Student: The target is the DUF982 domain-containing protein from Ensifer: MVESWNKCVIISLPELDGAQIVWTPNKATVLLGENWPAASGVAYFDAVDKCSDAMVGTYPWEQVRVAFIAAIAEAKVTRLR

The starting nanobody, numbered sequentially along its chain, is: EVQLVESGGGLVQPGGSLRLSCAASGSIEDIDLPAWYRQAPGKGRELVAGINKEGTTPYADSVKGRFTISRDNAKNTLYLQMNSLRPEDTAVYYCAFMEFVAPLAGFLNYWGQGTLVTVSS

Tutor: Every structure and effect here comes from a computed prediction, not a measurement.

Student: N52I/K53H would impair recognition of the target. True?

Tutor: True, predicted recognition is severely impaired, with no reliable binding pose. In the starting binder's CDR2, N52 hydrogen-bonds to the backbone of target S40, while K53 only grazes target G33 and A38. Isoleucine's side chain cannot make that bond, which may explain the loss.

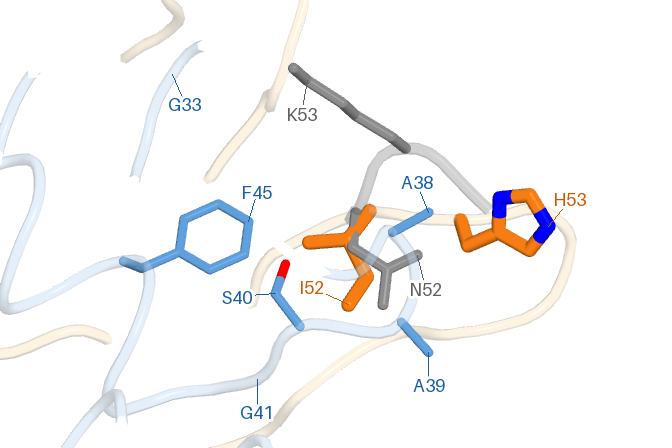
N52I/K53H is overlaid on the earlier pose near target G33, A38 and S40, with old side chains gray, new ones orange and target residues blue. Each close-up shows one of several predicted models, with close polar atoms joined by dashes; the text counts only contacts that most of the models share.

Student: Is the E54D/N109L variant a poorer binder than the starting design?

Tutor: Yes, it is predicted to be poorer. In CDR2, the shorter D54 still rests against target A38 and A39. In CDR3, L109 touches target S52 but loses the hydrogen bond N109 made there, the likelier cost.

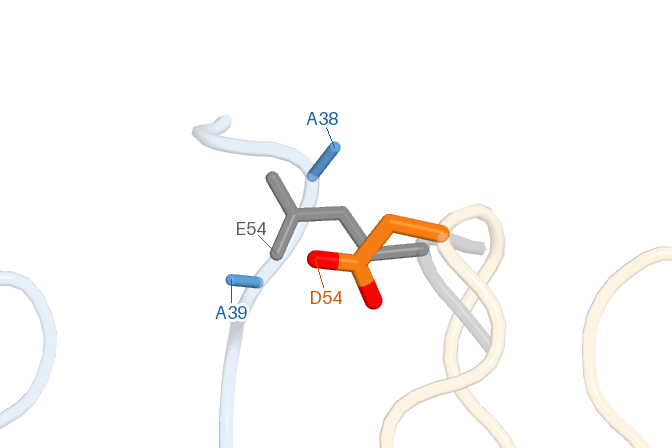
E54D is shown with target A38 and A39.

Student: What happens to binding if we go with N52S/F107Y?

Tutor: Predicted binding gets much weaker, and no pose is dependable. Binder F107, in CDR3, lies against target T29, L32, G33 and V48, a largely nonpolar patch that may not welcome tyrosine's hydroxyl. Serine may also be too short to replace N52's hydrogen bond.

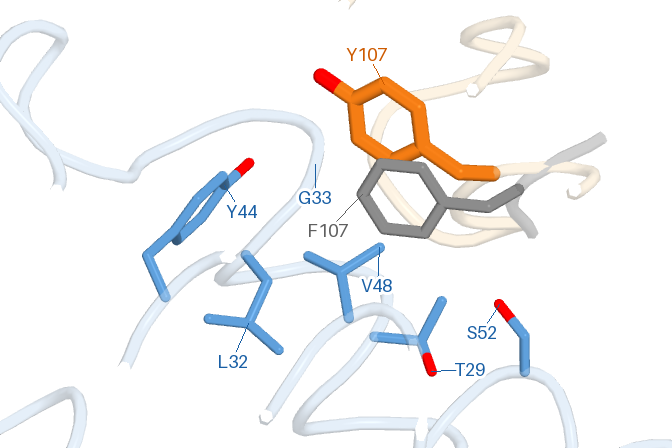
F107Y is overlaid on the earlier pose near target T29, L32, G33 and V48.

Student: What would you expect from K53E/F107I?

Tutor: Expect far weaker binding, with no convincing pose. K53E reverses a charge at the interface's edge. F107I stays hydrophobic, but a branched side chain probably cannot cover the target helices as the flat ring does.

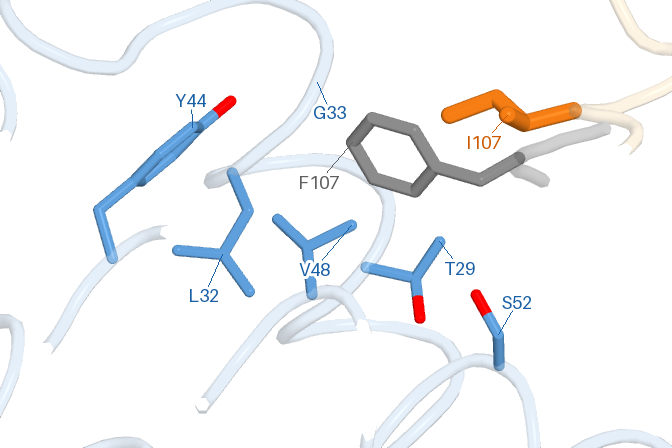
F107I is overlaid on the earlier pose near target T29, L32, G33 and V48.

Student: Is P58G/L104P/G106S likely to make the binder stickier?

Tutor: No, likely much less sticky, and the model cannot place it reliably. Binder P58, in CDR2, sits against target G41 and F45, and glycine leaves no side chain there. In CDR3, L104 and G106 only brush target M55 and T29 respectively, but a new proline could distort the loop. The individual effects cannot be separated.

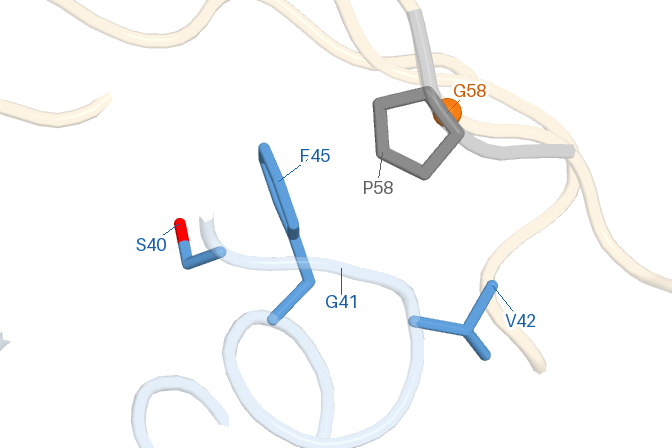
P58G is overlaid on the earlier pose near target G41, V42 and F45.

Student: Is the G50V/F100Y variant a weaker or stronger partner?

Tutor: Much weaker, the prediction suggests, with no trustworthy pose. Binder G50, in CDR2, lies just beside target F45, where valine might crowd the fit. F100Y adds a hydroxyl to a CDR3 ring that covers target T29, V30, G33 and E34. This pair alone cannot tell us which mutation matters.

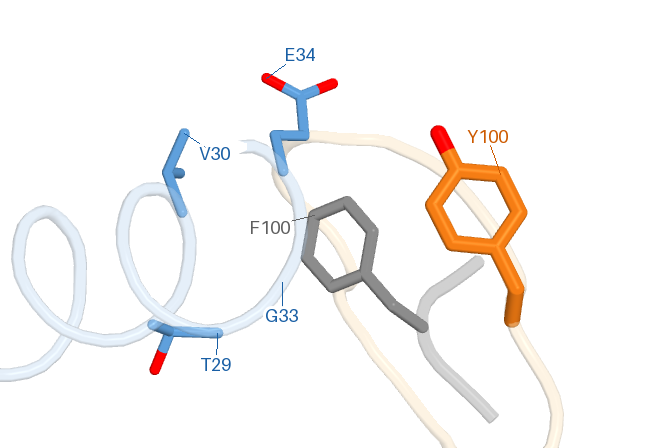
F100Y is overlaid on the earlier pose near target T29, V30, G33 and E34.

Student: L33E/G106D/F107I would impair recognition. True?

Tutor: True, predicted recognition falls sharply, and no pose is credible. Binder L33, in CDR1, nestles against target Y44 and F45, an aromatic surface poorly suited to glutamate. G106D adds another charge near target T29, and F107I again removes the ring. Any of these could contribute.

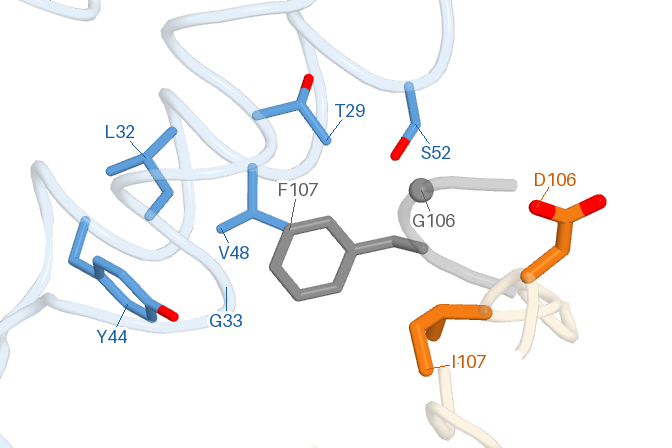
F107I/G106D is overlaid on the earlier pose near target T29, L32, G33 and V48.

Student: Is the P34V/F100Y/A105G variant a poorer binder than the starting design?

Tutor: No, it is predicted to be better, and becomes the best design so far. Binder Y100 gives up contact with target T29 but keeps V30, G33 and E34, adding a hydrogen bond to E34. In CDR1, V34 skims target F45 as proline did. In CDR3, G105 now lightly touches target N26, T29, V30 and M55.

Tyrosine's hydroxyl suits a carboxylate, so it plausibly helps, though it shares the result with two other mutations. Its success here also casts suspicion on G50V in the earlier pair.

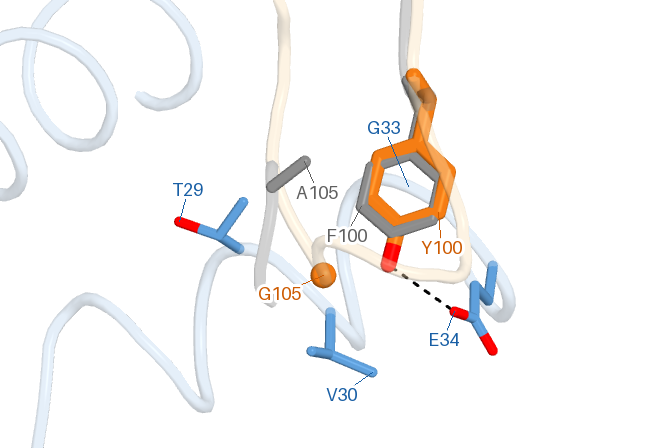
F100Y/A105G is shown with target T29, V30, G33 and E34.

Student: What happens if we add G106S/N109H to that design?

Tutor: Predicted binding improves, making this the best design so far. Binder H109 hydrogen-bonds to target D49, where N109 reached target S52. Binder S106 lightly touches target M55 as well as T29. In the framework, Y37 moves its hydrogen bond from the backbone of target F45 to D49, while binder R45 loses its salt bridge to D49. Pairing that carboxylate with histidine and tyrosine may be a favorable trade.

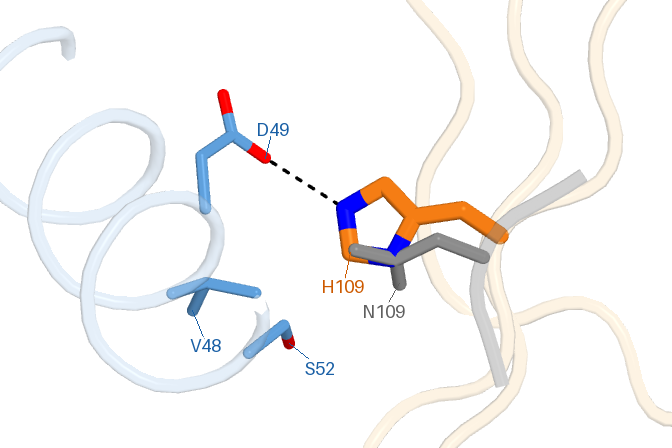
N109H is shown with target V48, D49 and S52.

Student: What would you expect from Y59F/S106L?

Tutor: Expect roughly unchanged binding, so neither mutation is kept. In CDR2, F59 grazes target V42 just as tyrosine did, and binder L106 remains at the fringe of target T29 and M55. Extra hydrophobicity probably earns little where so little surface meets.

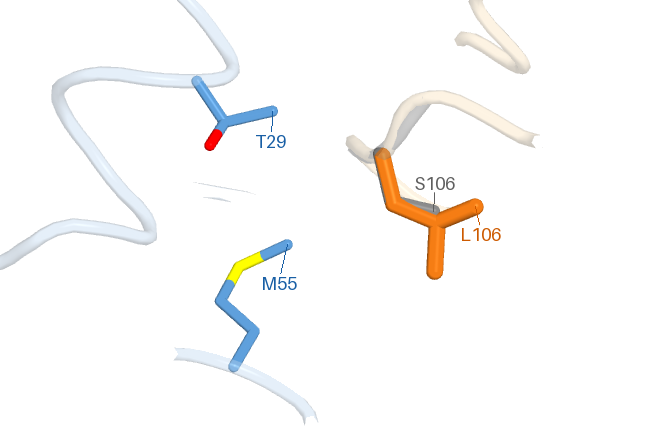
S106L is shown with target T29 and M55.

Student: Is P58Q/Y100L likely to make the binder stickier?

Tutor: No, likely far less sticky, with no dependable pose. Leucine lacks both the ring that binder Y100 lays over target G33 and the hydroxyl suited to target E34. Glutamine may also be too long for the spot where binder P58 meets target G41, V42 and F45.

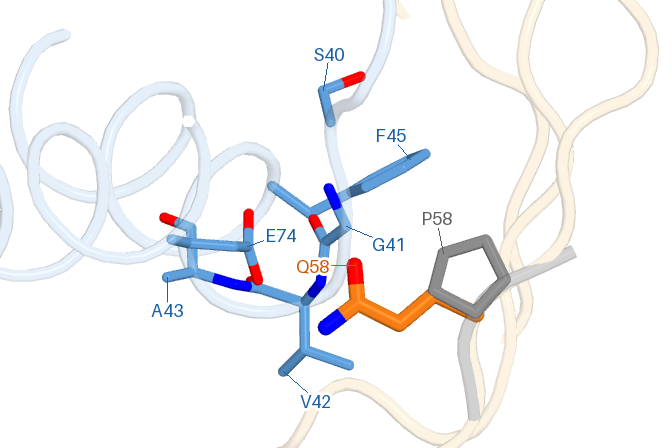
P58Q is overlaid on the earlier pose near target G41, V42 and F45.

Student: Is the P58Q/Y59R/Y100K variant a weaker or stronger partner?

Tutor: Far weaker, the model suggests, and it finds no reliable placement. Lysine could in principle pair with target E34, but it lacks the flat face of binder Y100. Glutamine again replaces the compact P58, and R59 puts a charge near target V42, so the cause is uncertain.

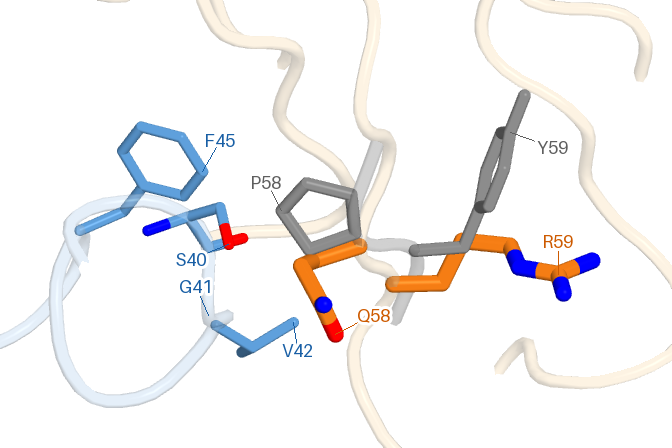
P58Q/Y59R is shown with target S40, G41, V42 and F45.

Student: I51M/Y100L would impair recognition. True?

Tutor: True, predicted recognition is greatly impaired. In CDR2, M51 only brushes target F45, as isoleucine did. Binder L100 still meets target G33 but loses both packing and hydrogen bonding with E34. Binder Y37 also loses its bond to target D49, and binder N52 switches from target S40 to the A39 backbone. With position 58 untouched this time, losing the tyrosine looks like the common problem.

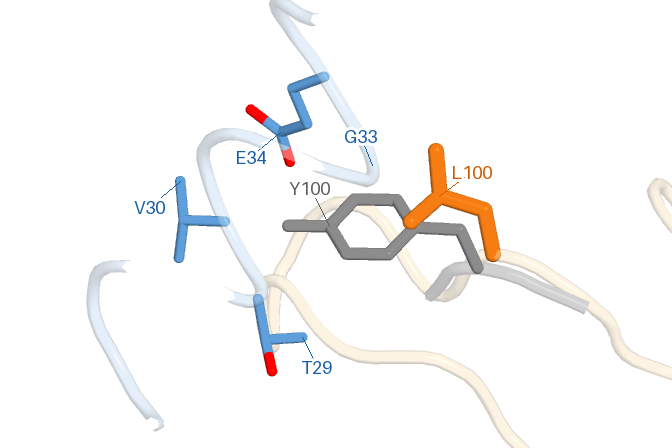
Y100L is shown with target T29, V30, G33 and E34.

Student: Is the I51F/S106Y variant a poorer binder than the best design so far?

Tutor: Yes, it is predicted to be poorer. Binder F51 remains marginal to target F45, and binder Y106 to target T29 and M55, so the larger rings add no real packing. Binder N52 loses a hydrogen bond to target S40, perhaps because its bulkier neighbor nudges CDR2.

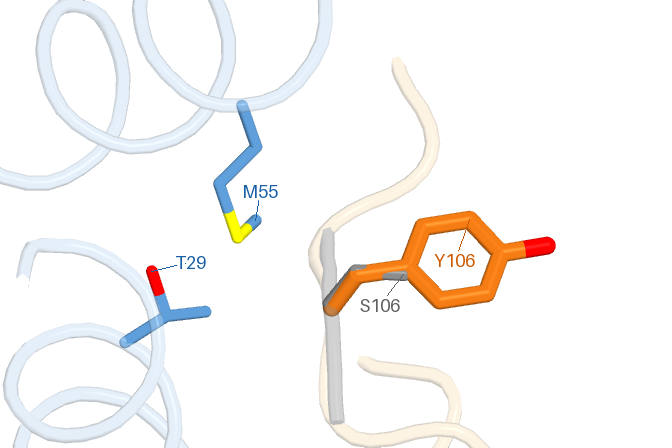
S106Y is shown with target T29 and M55.

Student: What happens if we go with P58S/M98I?

Tutor: Predicted binding improves, and this becomes the best design so far. Binder S58 gives up proline's contacts with target V42 and F45 but stays against G41 and hydrogen-bonds to its backbone. In CDR3, I98 loses methionine's packing against target F45 and only grazes target V48 and D49. Binder N52 moves its bonds from target S40 to the backbones of A38 and A39, while binder T56 settles against S40.

A small hydrogen-bond donor may seat CDR2 better on this target loop, something glycine and glutamine could not offer, though M98I's share is unknown.

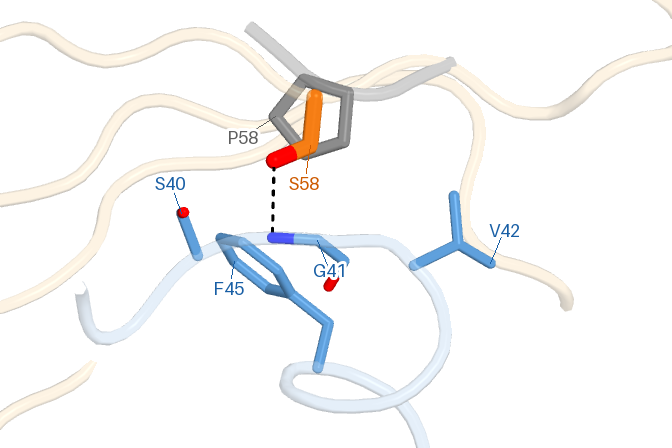
P58S is shown with target S40, G41, V42 and F45.

Student: What would you expect from Y100V/S106G/H109N?

Tutor: Expect much weaker binding, so these mutations are dropped. Binder V100 reaches target G33 but not E34, and G106 loses its light touch on target M55. Binder N109 merely grazes target S52, without histidine's bond to D49. The pose shifts and binder Y37 also loses its bond to D49, although binder R45 regains its salt bridge there. Giving up hydrogen bonds to both acidic residues probably outweighs that gain.

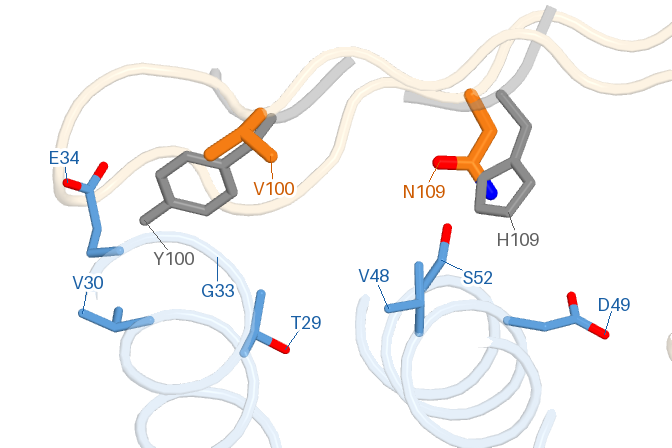
Y100V/H109N is shown with target G33, E34, D49 and S52.

Student: Which design is best overall?

Tutor: The one carrying P34V/P58S/M98I/F100Y/A105G/G106S/N109H, which has a confidently modelled interface and is predicted to bind far better than the start: EVQLVESGGGLVQPGGSLRLSCAASGSIEDIDLVAWYRQAPGKGRELVAGINKEGTTSYADSVKGRFTISRDNAKNTLYLQMNSLRPEDTAVYYCAFIEYVAPLGSFLHYWGQGTLVTVSS

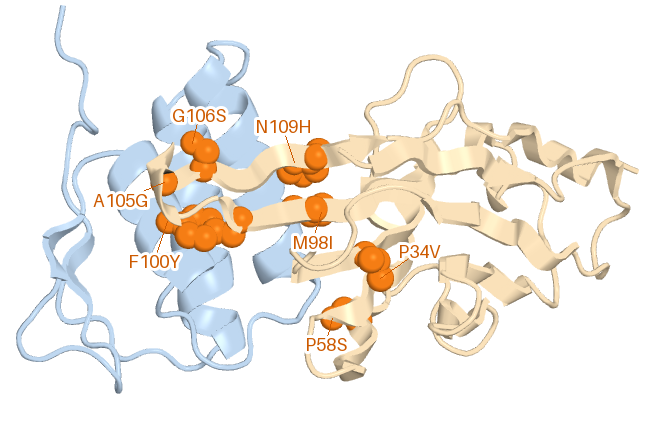
The final complex shows the target in pale blue, the binder in pale orange and the side chains that differ from the start as orange spheres.

Student: So what does this target want from a binder?

Tutor: The predictions favor nonpolar packing on its helices, supported by well-placed hydrogen bonds. Binder L33, A35 and L47 cover target F45, and binder F107 spreads over target T29, L32, G33 and V48. The target's acidic residues suit donors, with binder Y100 at E34 and binder Y37 and H109 at D49. The target loop from A38 to G41 suits compact polar side chains, as in binder N52, T56 and S58.

The predictions discourage replacing Y100 with a nonaromatic residue, changing F107 or N52, and putting glycine or glutamine at binder position 58. Charge at binder position 33 and added bulk at 50 or 51 also look unpromising, and large side chains at 106 bring no evident gain. Because mutations always come in groups here, these preferences remain inferences.